Designing an antibody Fv against the helicase HrpB

The surface covered by this antibody Fv lay on the bacterial ATP-dependent helicase HrpB, where an exposed β-strand ran through a short loop into a helical stretch. CDR-H3 lay along the strand and reached over to the helical residues, CDR-H1 touched a neighbouring strand, and VL met the helical side. All structures and binding outcomes described here came from computation, not experiment.

Target sequence: MPSGSRVRVDYADPAAPVLAVKLQETFGWADAPRVAGGRVPVLLHLLSPAGRPVAVTADLASFWRTGYPQVRAELRGRYPRHPWPEDPTTAEPTRRAAPRRR

Starting design: VH: EVQLVESGGALVQPGRSLRLSCAASGFIFGYYIMHWVRQAPGKGLEWVSGINILGGNTGYADSVKGRFTISRDNAKNSLYLQVNSLRAEDTALYYCVKGPQPYVLINTVNGPLGYWGQGTLVTVSS VL: DIVMTQFPLSLPVTPGEPASISCRSSQSLLASSGLNYLDWYLQKPGQSPQLLIYLVSDRASGVPDRFSGSGSGTDFTLKISRVEAEDVGVYYCMQSLTPPTFGQGTRLEIK

Co-folded model of the target and the binder:
Amino acid sequence: MPSGSRVRVDYADPAAPVLAVKLQETFGWADAPRVAGGRVPVLLHLLSPAGRPVAVTADLASFWRTGYPQVRAELRGRYPRHPWPEDPTTAEPTRRAAPRRR
Amino acid sequence: EVQLVESGGALVQPGRSLRLSCAASGFIFGYYIMHWVRQAPGKGLEWVSGINILGGNTGYADSVKGRFTISRDNAKNSLYLQVNSLRAEDTALYYCVKGPQPYVLINTVNGPLGYWGQGTLVTVSS
Amino acid sequence: DIVMTQFPLSLPVTPGEPASISCRSSQSLLASSGLNYLDWYLQKPGQSPQLLIYLVSDRASGVPDRFSGSGSGTDFTLKISRVEAEDVGVYYCMQSLTPPTFGQGTRLEIK
Repeated sequence: MPSGSRVRVDYADPAAPVLAVKLQETFGWADAPRVAGGRVPVLLHLLSPAGRPVAVTADLASFWRTGYPQVRAELRGRYPRHPWPEDPTTAEPTRRAAPRRR
Repeated sequence: EVQLVESGGALVQPGRSLRLSCAASGFIFGYYIMHWVRQAPGKGLEWVSGINILGGNTGYADSVKGRFTISRDNAKNSLYLQVNSLRAEDTALYYCVKGPQPYVLINTVNGPLGYWGQGTLVTVSS
Repeated sequence: DIVMTQFPLSLPVTPGEPASISCRSSQSLLASSGLNYLDWYLQKPGQSPQLLIYLVSDRASGVPDRFSGSGSGTDFTLKISRVEAEDVGVYYCMQSLTPPTFGQGTRLEIK
């Protein structure tokens, strides 16, 4: 994964494979990954920095445009040391808090 | 080629129950929020209920809370509405509605009402 | 519940002319995200409703660009720059900030 984290696709429902991942680890992604040679879209379970469910999407581009602004507004106050870019598609993926400024 | 086909509407007496069904095709059903919306004859639209893609988060209009139960079976590409204790004011054409985008924010079933079926008619009359 | 009020309720128009429909909510629809959760629907005669515009100004797939939406907070407008015969029907606004509620509808007719 771009952040260096390992993630596993859950095939409990083979018609809707699931990838649970922290939201910040998906920064820089334009689209969700696909499996089975690109034939099967993956349902993303996007998690907060604490690992709690925040959103579910099979269309990451659509989520970035209309869903992410709401998530950013709700969560950046609770996780102020994590990155919350206005345009996540060009941001670097991470699951860590930003370093303190000196 | 999105298709939503509702069934189960009938003419029934007050106090009776029905189970409305919606068969979905032409899209990956488990990726979308689904809704029921109703329209009384000659009247406007009323959102009735919604269910997220996880099936555990549901919402209801105040007018139907406690009497109606929404559910889905993603393996059968089917949406359901159990309508109990029917009243004359529940008389309406009931639409199955697909959300337009395959995402949901956790703990909400609110959102735009993308694609609408043709409806199934429930008539509640003495 | 958020009450949605539409103006006018009946809108006779001449083909080729502009049309404008107003929608007012009893509470602000502006969320902390900066988005207003306001949609517009058209129900053509004998048909199911169809989504025209969501989030105030985003056109749904296949909706012509003569349809546009604007507004914020409690006051919203749907505009049709040049009405065509196929635009006849009842227009509804809907809020989805809370459990969804619709306006009472605006019947657009050709005169």

Numbering is sequential along each chain, with no antibody scheme applied. Antibody residues are labelled VH or VL, and unlabelled ones belong to the target. Each trial was built on and compared with the best design so far, called the parent sequence.

Trial 1. VH P102G with VL Y37R was predicted to weaken binding greatly. VH Pro102 in CDR-H3 had made a backbone hydrogen bond to Thr57 and rested against Asp59, while VL Tyr37 only grazed Gln70. The variant could not be placed reliably on the target. Glycine may have loosened the loop, or arginine may have been poorly accommodated, but the two effects could not be separated.

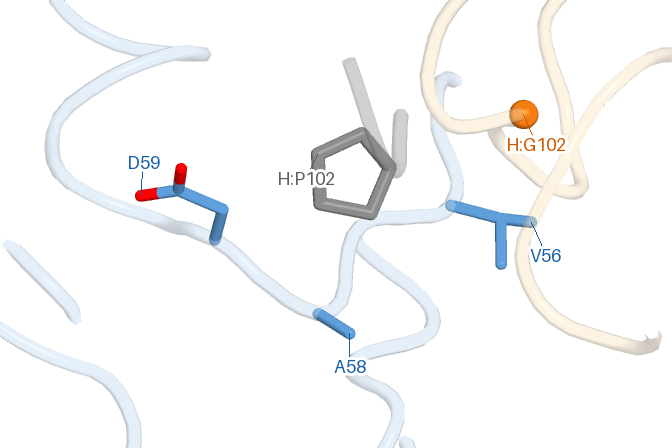
VH P102G overlaid on the parent's pose near target Val56, Ala58 and Asp59, with the old side chain gray, the new one orange and target residues blue. These views use one predicted model apiece and draw its polar contacts as dashes; the discussion ignores those that don't recur across predictions.

Trial 2. VH L105E was predicted to be strongly deleterious. The leucine had packed against Phe63, Gly67 and Gln70 in the helical stretch, and no dependable pose emerged with glutamate. A likely reason was the cost of burying a charge beside a phenylalanine ring.

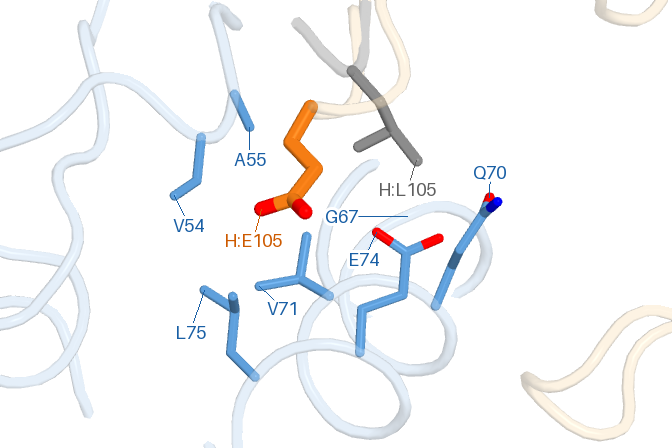
VH L105E with target Gly67, Gln70, Val71 and Glu74.

Trial 3. VL S33V gave a much poorer predicted binder. The serine, in CDR-L1, had sat against Pro69 and Gln70, and the variant's binding mode was uncertain. Valine branches right beside the backbone, which may have been awkward at such a close contact.

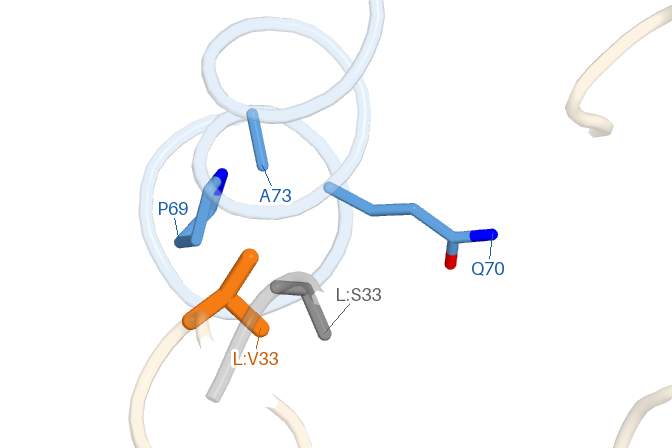
VL S33V beside target Pro69, Gln70 and Ala73.

Trial 4. Together, VH V104I and VH L105Q were predicted to be very harmful. VH Val104 had paired its backbone with that of Val56, next to the contact between VH Leu105 and Phe63. No convincing complex was obtained. A polar replacement for the leucine echoed trial 2, although the bulkier isoleucine could also have contributed.

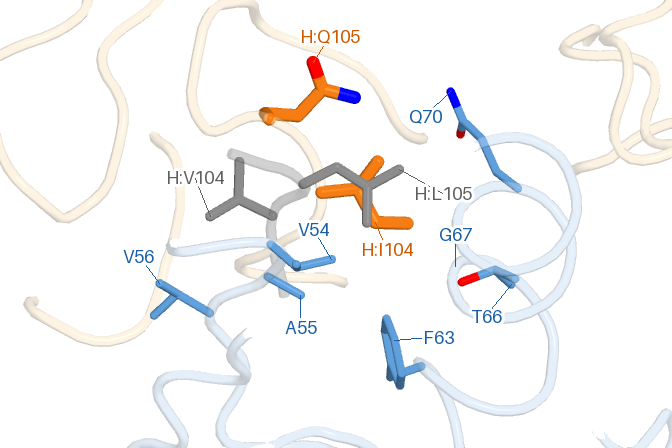
VH V104I and VH L105Q near target Val56, Phe63 and Gln70.

Trial 5. VL S33W was predicted to be neutral and was not kept. Tryptophan preserved the contacts with Pro69 and Gln70 and also reached Ala73, to no evident benefit. Since so large a residue fitted, valine's problem in trial 3 was probably shape rather than size.

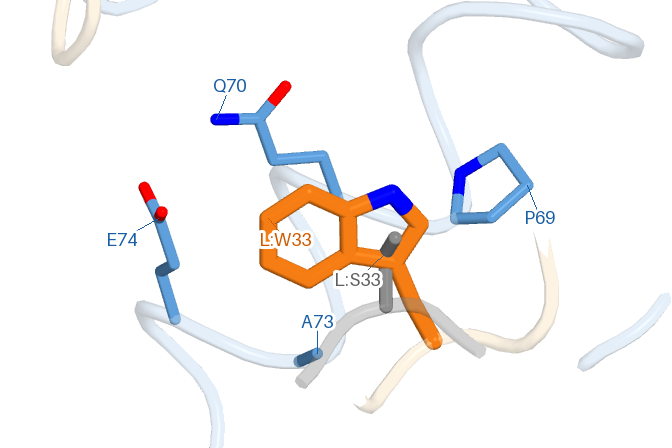
VL S33W with target Pro69, Gln70, Ala73 and Glu74.

Trial 6. Combining VH Y103R with VL S33N was predicted to weaken binding sharply. VH Tyr103 had nestled among Thr57, Ser62, Phe63, Thr66 and Gly67, hydrogen bonding to Thr66. The variant had no trustworthy pose. A flexible, charged arginine plausibly filled the ring's niche badly, but the asparagine facing Pro69 and Gln70 was never tested alone.

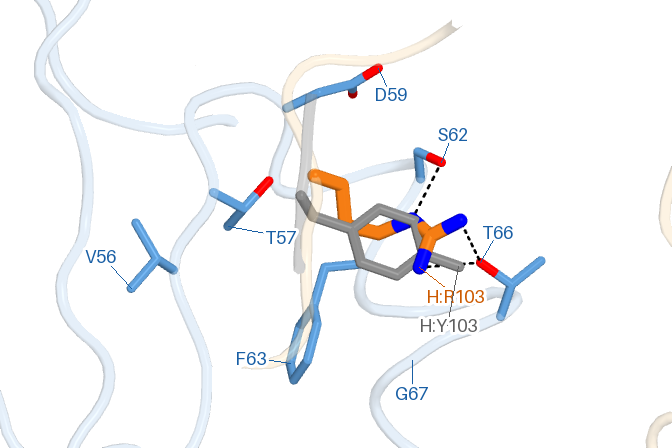
VH Y103R among target Thr57, Ser62, Phe63 and Thr66.

Trial 7. VH Y103F plus VH I106Y made a poorer predicted binder. Phenylalanine lacked the hydroxyl needed for the hydrogen bond to Thr66. VH Ile106 had lain over Pro53, Val54 and Ala55, where a tyrosine ring may have been too bulky. With the new pose unresolved, either change could have been responsible.

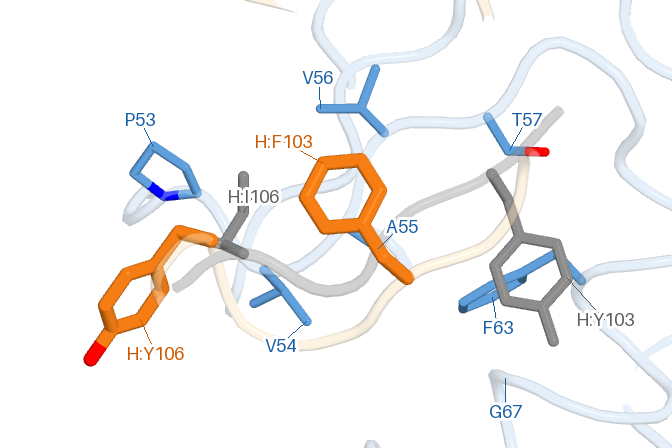
VH Y103F and VH I106Y overlaid on the parent's pose, near target Pro53, Val54, Thr57 and Phe63.

Trial 8. VH I106P was predicted to be deleterious. Besides its side-chain packing, the isoleucine had shared a backbone hydrogen bond with Val54. Proline has no amide hydrogen and restricts the backbone, so it may have disturbed this strand-like pairing, though the model was too uncertain to show it.

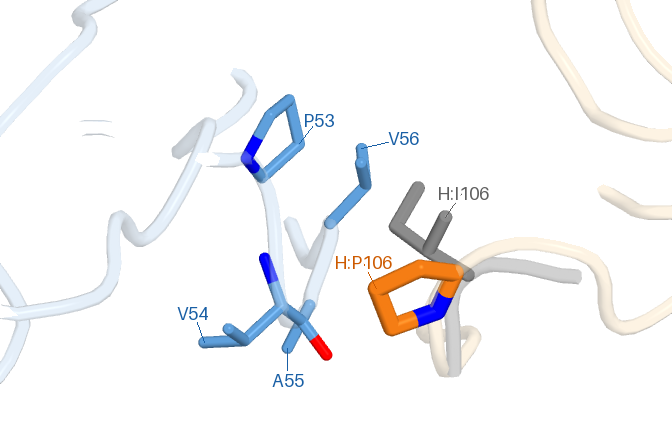
VH I106P along target Pro53, Val54, Ala55 and Val56.

Trial 9. VH P102K was predicted to strengthen binding, and it entered the parent sequence. Lysine kept the backbone hydrogen bond to Thr57 and packed against Ser62 instead of Asp59, while VH Leu105 lost its contact with Gly67. A positive charge near Asp59 may have suited this polar patch, although no salt bridge appeared.

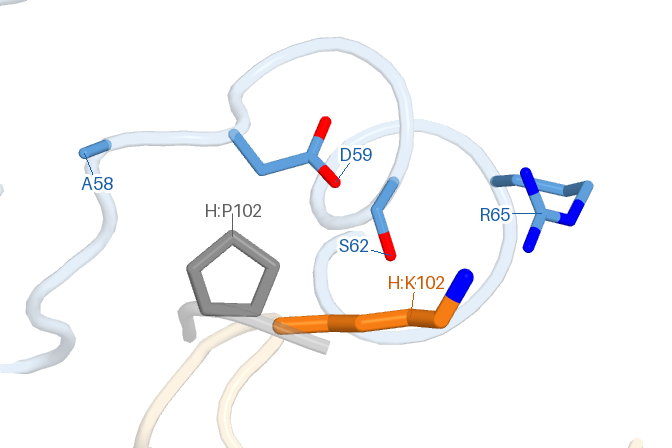
VH P102K near target Ala58, Asp59, Ser62 and Arg65.

Trial 10. The pair VH Y31V and VL L35I was predicted to be highly deleterious. VH Tyr31 in CDR-H1 had leaned on Leu43, and VL Leu35 on Thr66. The variant found no well-defined position. Valine may have been too short to reach the strand, or isoleucine the wrong shape for the helix.

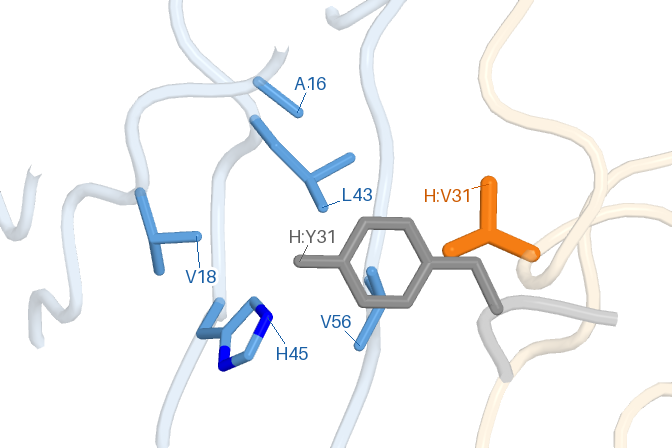
VH Y31V with target Leu43, His45 and Val56.

Trial 11. With VH I106Q, the Fv became a far poorer predicted binder. No reliable pose replaced the isoleucine's contacts with Pro53, Val54 and Ala55. Glutamine could in principle have kept the backbone hydrogen bond, which suggested that this nonpolar patch also needed a hydrophobic side chain.

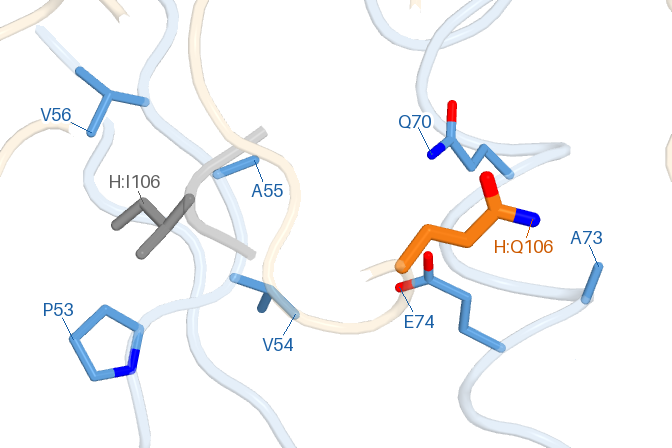
VH I106Q overlaid on the parent's pose, near target Pro53, Val54, Ala55 and Gln70.

Trial 12. VL S32T was predicted to be harmless but no help, so the parent sequence stayed. Serine and threonine both only brushed Ala73, and an extra methyl group at the rim apparently mattered little.

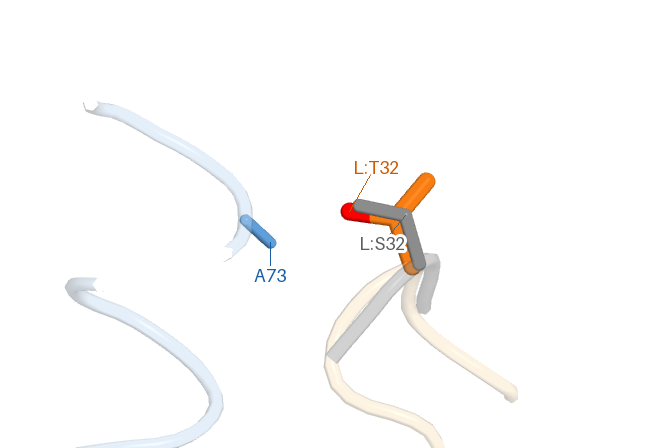
VL S32T beside target Ala73.

Trial 13. VH L105S was predicted to weaken binding severely. The leucine had been touching Phe63 and Gln70, and the serine variant could not be positioned with confidence. Serine is small and uncharged, so the common thread with trials 2 and 4 was probably lost hydrophobic packing.

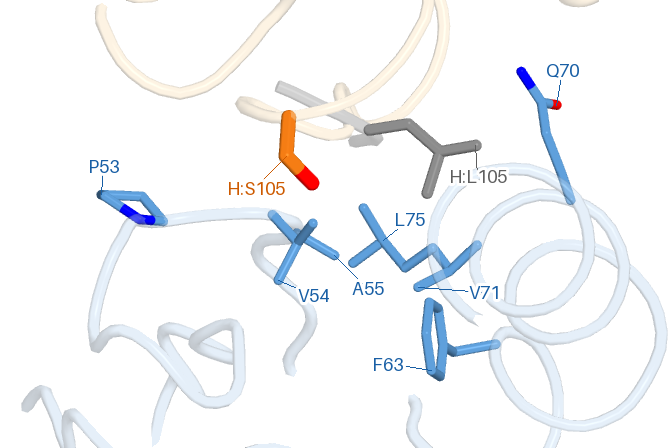
VH L105S overlaid on the parent's pose, near target Phe63, Gln70 and Val71.

Trial 14. VH I106K together with VL L35H was predicted to do considerable harm. The changes put a charge where isoleucine had covered Pro53, Val54 and Ala55, and a polar ring where leucine had met Thr66. Either could have spoiled the packing, and no clear pose was available to tell them apart.

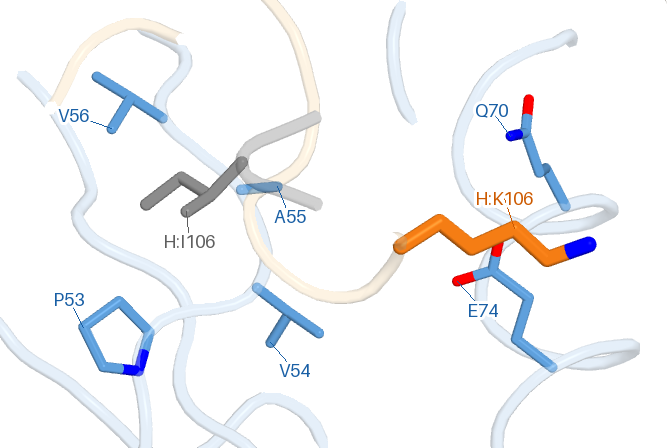
VH I106K overlaid on the parent's pose, near target Pro53, Val54, Ala55 and Glu74.

Trial 15. VH Q101T with VH I106V produced a better predicted binder, and both changes were carried forward. Neither residue at VH position 101 made steady contact with the target. Valine retained the packing against Pro53, Val54 and Ala55 and the backbone bond to Val54, while VH Tyr31 gained a contact with His45. The smaller side chains may have let the loops settle differently, but neither change could be credited alone.

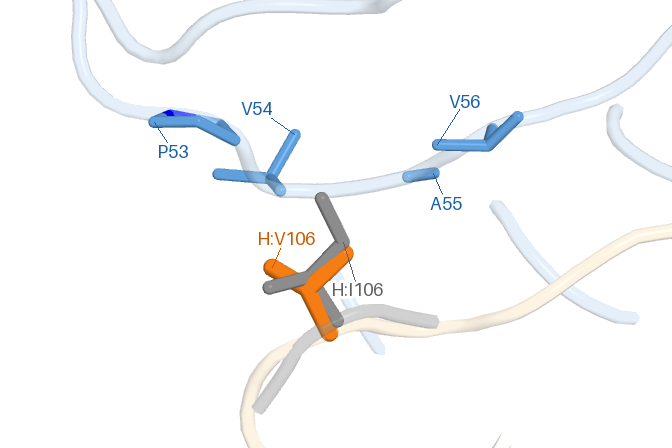
VH I106V against target Pro53, Val54, Ala55 and Val56.

Trial 16. VH I28S was predicted to be beneficial and joined the parent sequence. The CDR-H1 isoleucine had scarcely reached Ala16, and serine made no lasting contact. Over in CDR-H3, VH Val104 gained packing against Val56. The local contacts did not explain the gain, which may have been indirect.

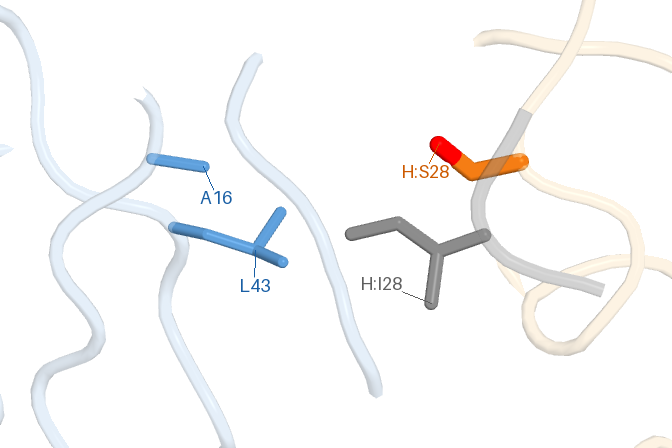
VH I28S with target Ala16 and Leu43.

Trial 17. VH Y103N was predicted to be very harmful. Asparagine hydrogen bonded to Thr57, Ser62, Thr66 and the backbone of Phe63, but of the tyrosine's broad packing it kept only the Phe63 contact, and a hydrogen bond to the Gly67 backbone disappeared. VH Val104 also lost its packing against Val56, as did VH Leu105 against Phe63. The new hydrogen bonds apparently could not replace a ring that filled the niche and supported its neighbours.

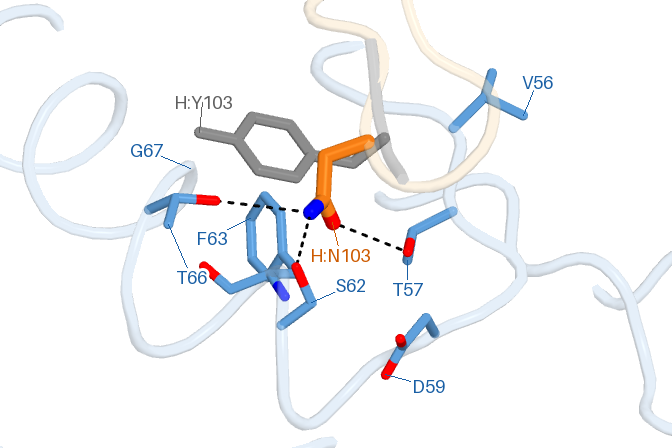
VH Y103N among target Thr57, Ser62, Phe63, Thr66 and Gly67.

Trial 18. VH Y31L and VH V106M yielded a much poorer predicted binder. VH Tyr31 had by then spanned Leu43, His45 and Val56, whereas leucine reached only Val56. Methionine kept the valine's contacts, but VH Val104 no longer packed against Val56. The lost aromatic coverage was a plausible cause, though the longer methionine might also have shifted CDR-H3.

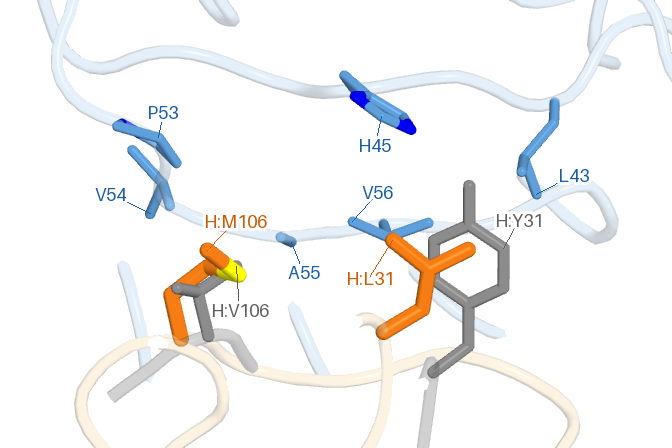
VH Y31L and VH V106M with target Leu43, His45, Pro53 and Val56.

The best design overall came from trial 16 and was a far better predicted binder than the start, with a confidently modelled interface. It carried VH I28S, Q101T, P102K and I106V, with VL unchanged.

Final design: VH: EVQLVESGGALVQPGRSLRLSCAASGFSFGYYIMHWVRQAPGKGLEWVSGINILGGNTGYADSVKGRFTISRDNAKNSLYLQVNSLRAEDTALYYCVKGPTKYVLVNTVNGPLGYWGQGTLVTVSS VL: DIVMTQFPLSLPVTPGEPASISCRSSQSLLASSGLNYLDWYLQKPGQSPQLLIYLVSDRASGVPDRFSGSGSGTDFTLKISRVEAEDVGVYYCMQSLTPPTFGQGTRLEIK

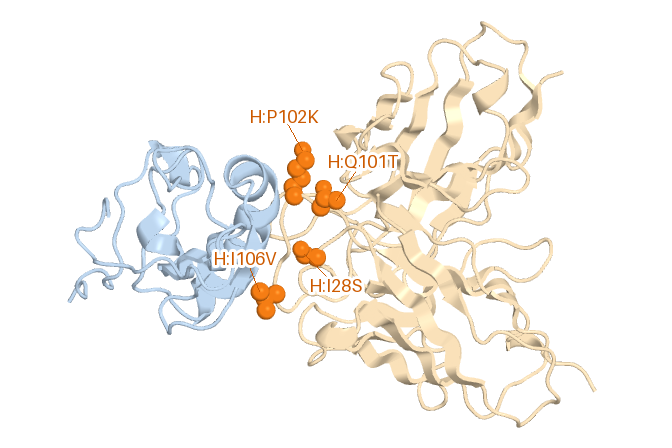
The whole final complex, with the target pale blue, the binder pale orange and side chains that differ from the start as orange spheres.

Against this target, the predictions favored a CDR-H3 whose backbone hydrogen bonded to Val54, Val56 and Thr57 while its side chains covered the strand and helix. That meant tyrosine at VH 103 to fill the niche around Phe63 and Thr66, leucine at VH 105 against Phe63 and Gln70, and compact hydrophobic residues on the strand: valine at VH 104, and valine or isoleucine at VH 106. Lysine was preferred to proline at VH 102, near Asp59 and Ser62. In CDR-H1, the favored design kept VH Tyr31 over Leu43, His45 and Val56 and had serine at the peripheral VH 28.

On the helical side, VL Leu35 and VL Leu55 packed against Thr66, VL Tyr37 hydrogen bonded to Gln70, and VL Asp58 formed a salt bridge with Arg65, though none was tested alone. The predictions argued against polar or charged residues at VH 105 and VH 106, proline at VH 106, valine at VL 33, and trading the ring of VH Tyr103 for extra hydrogen bonds.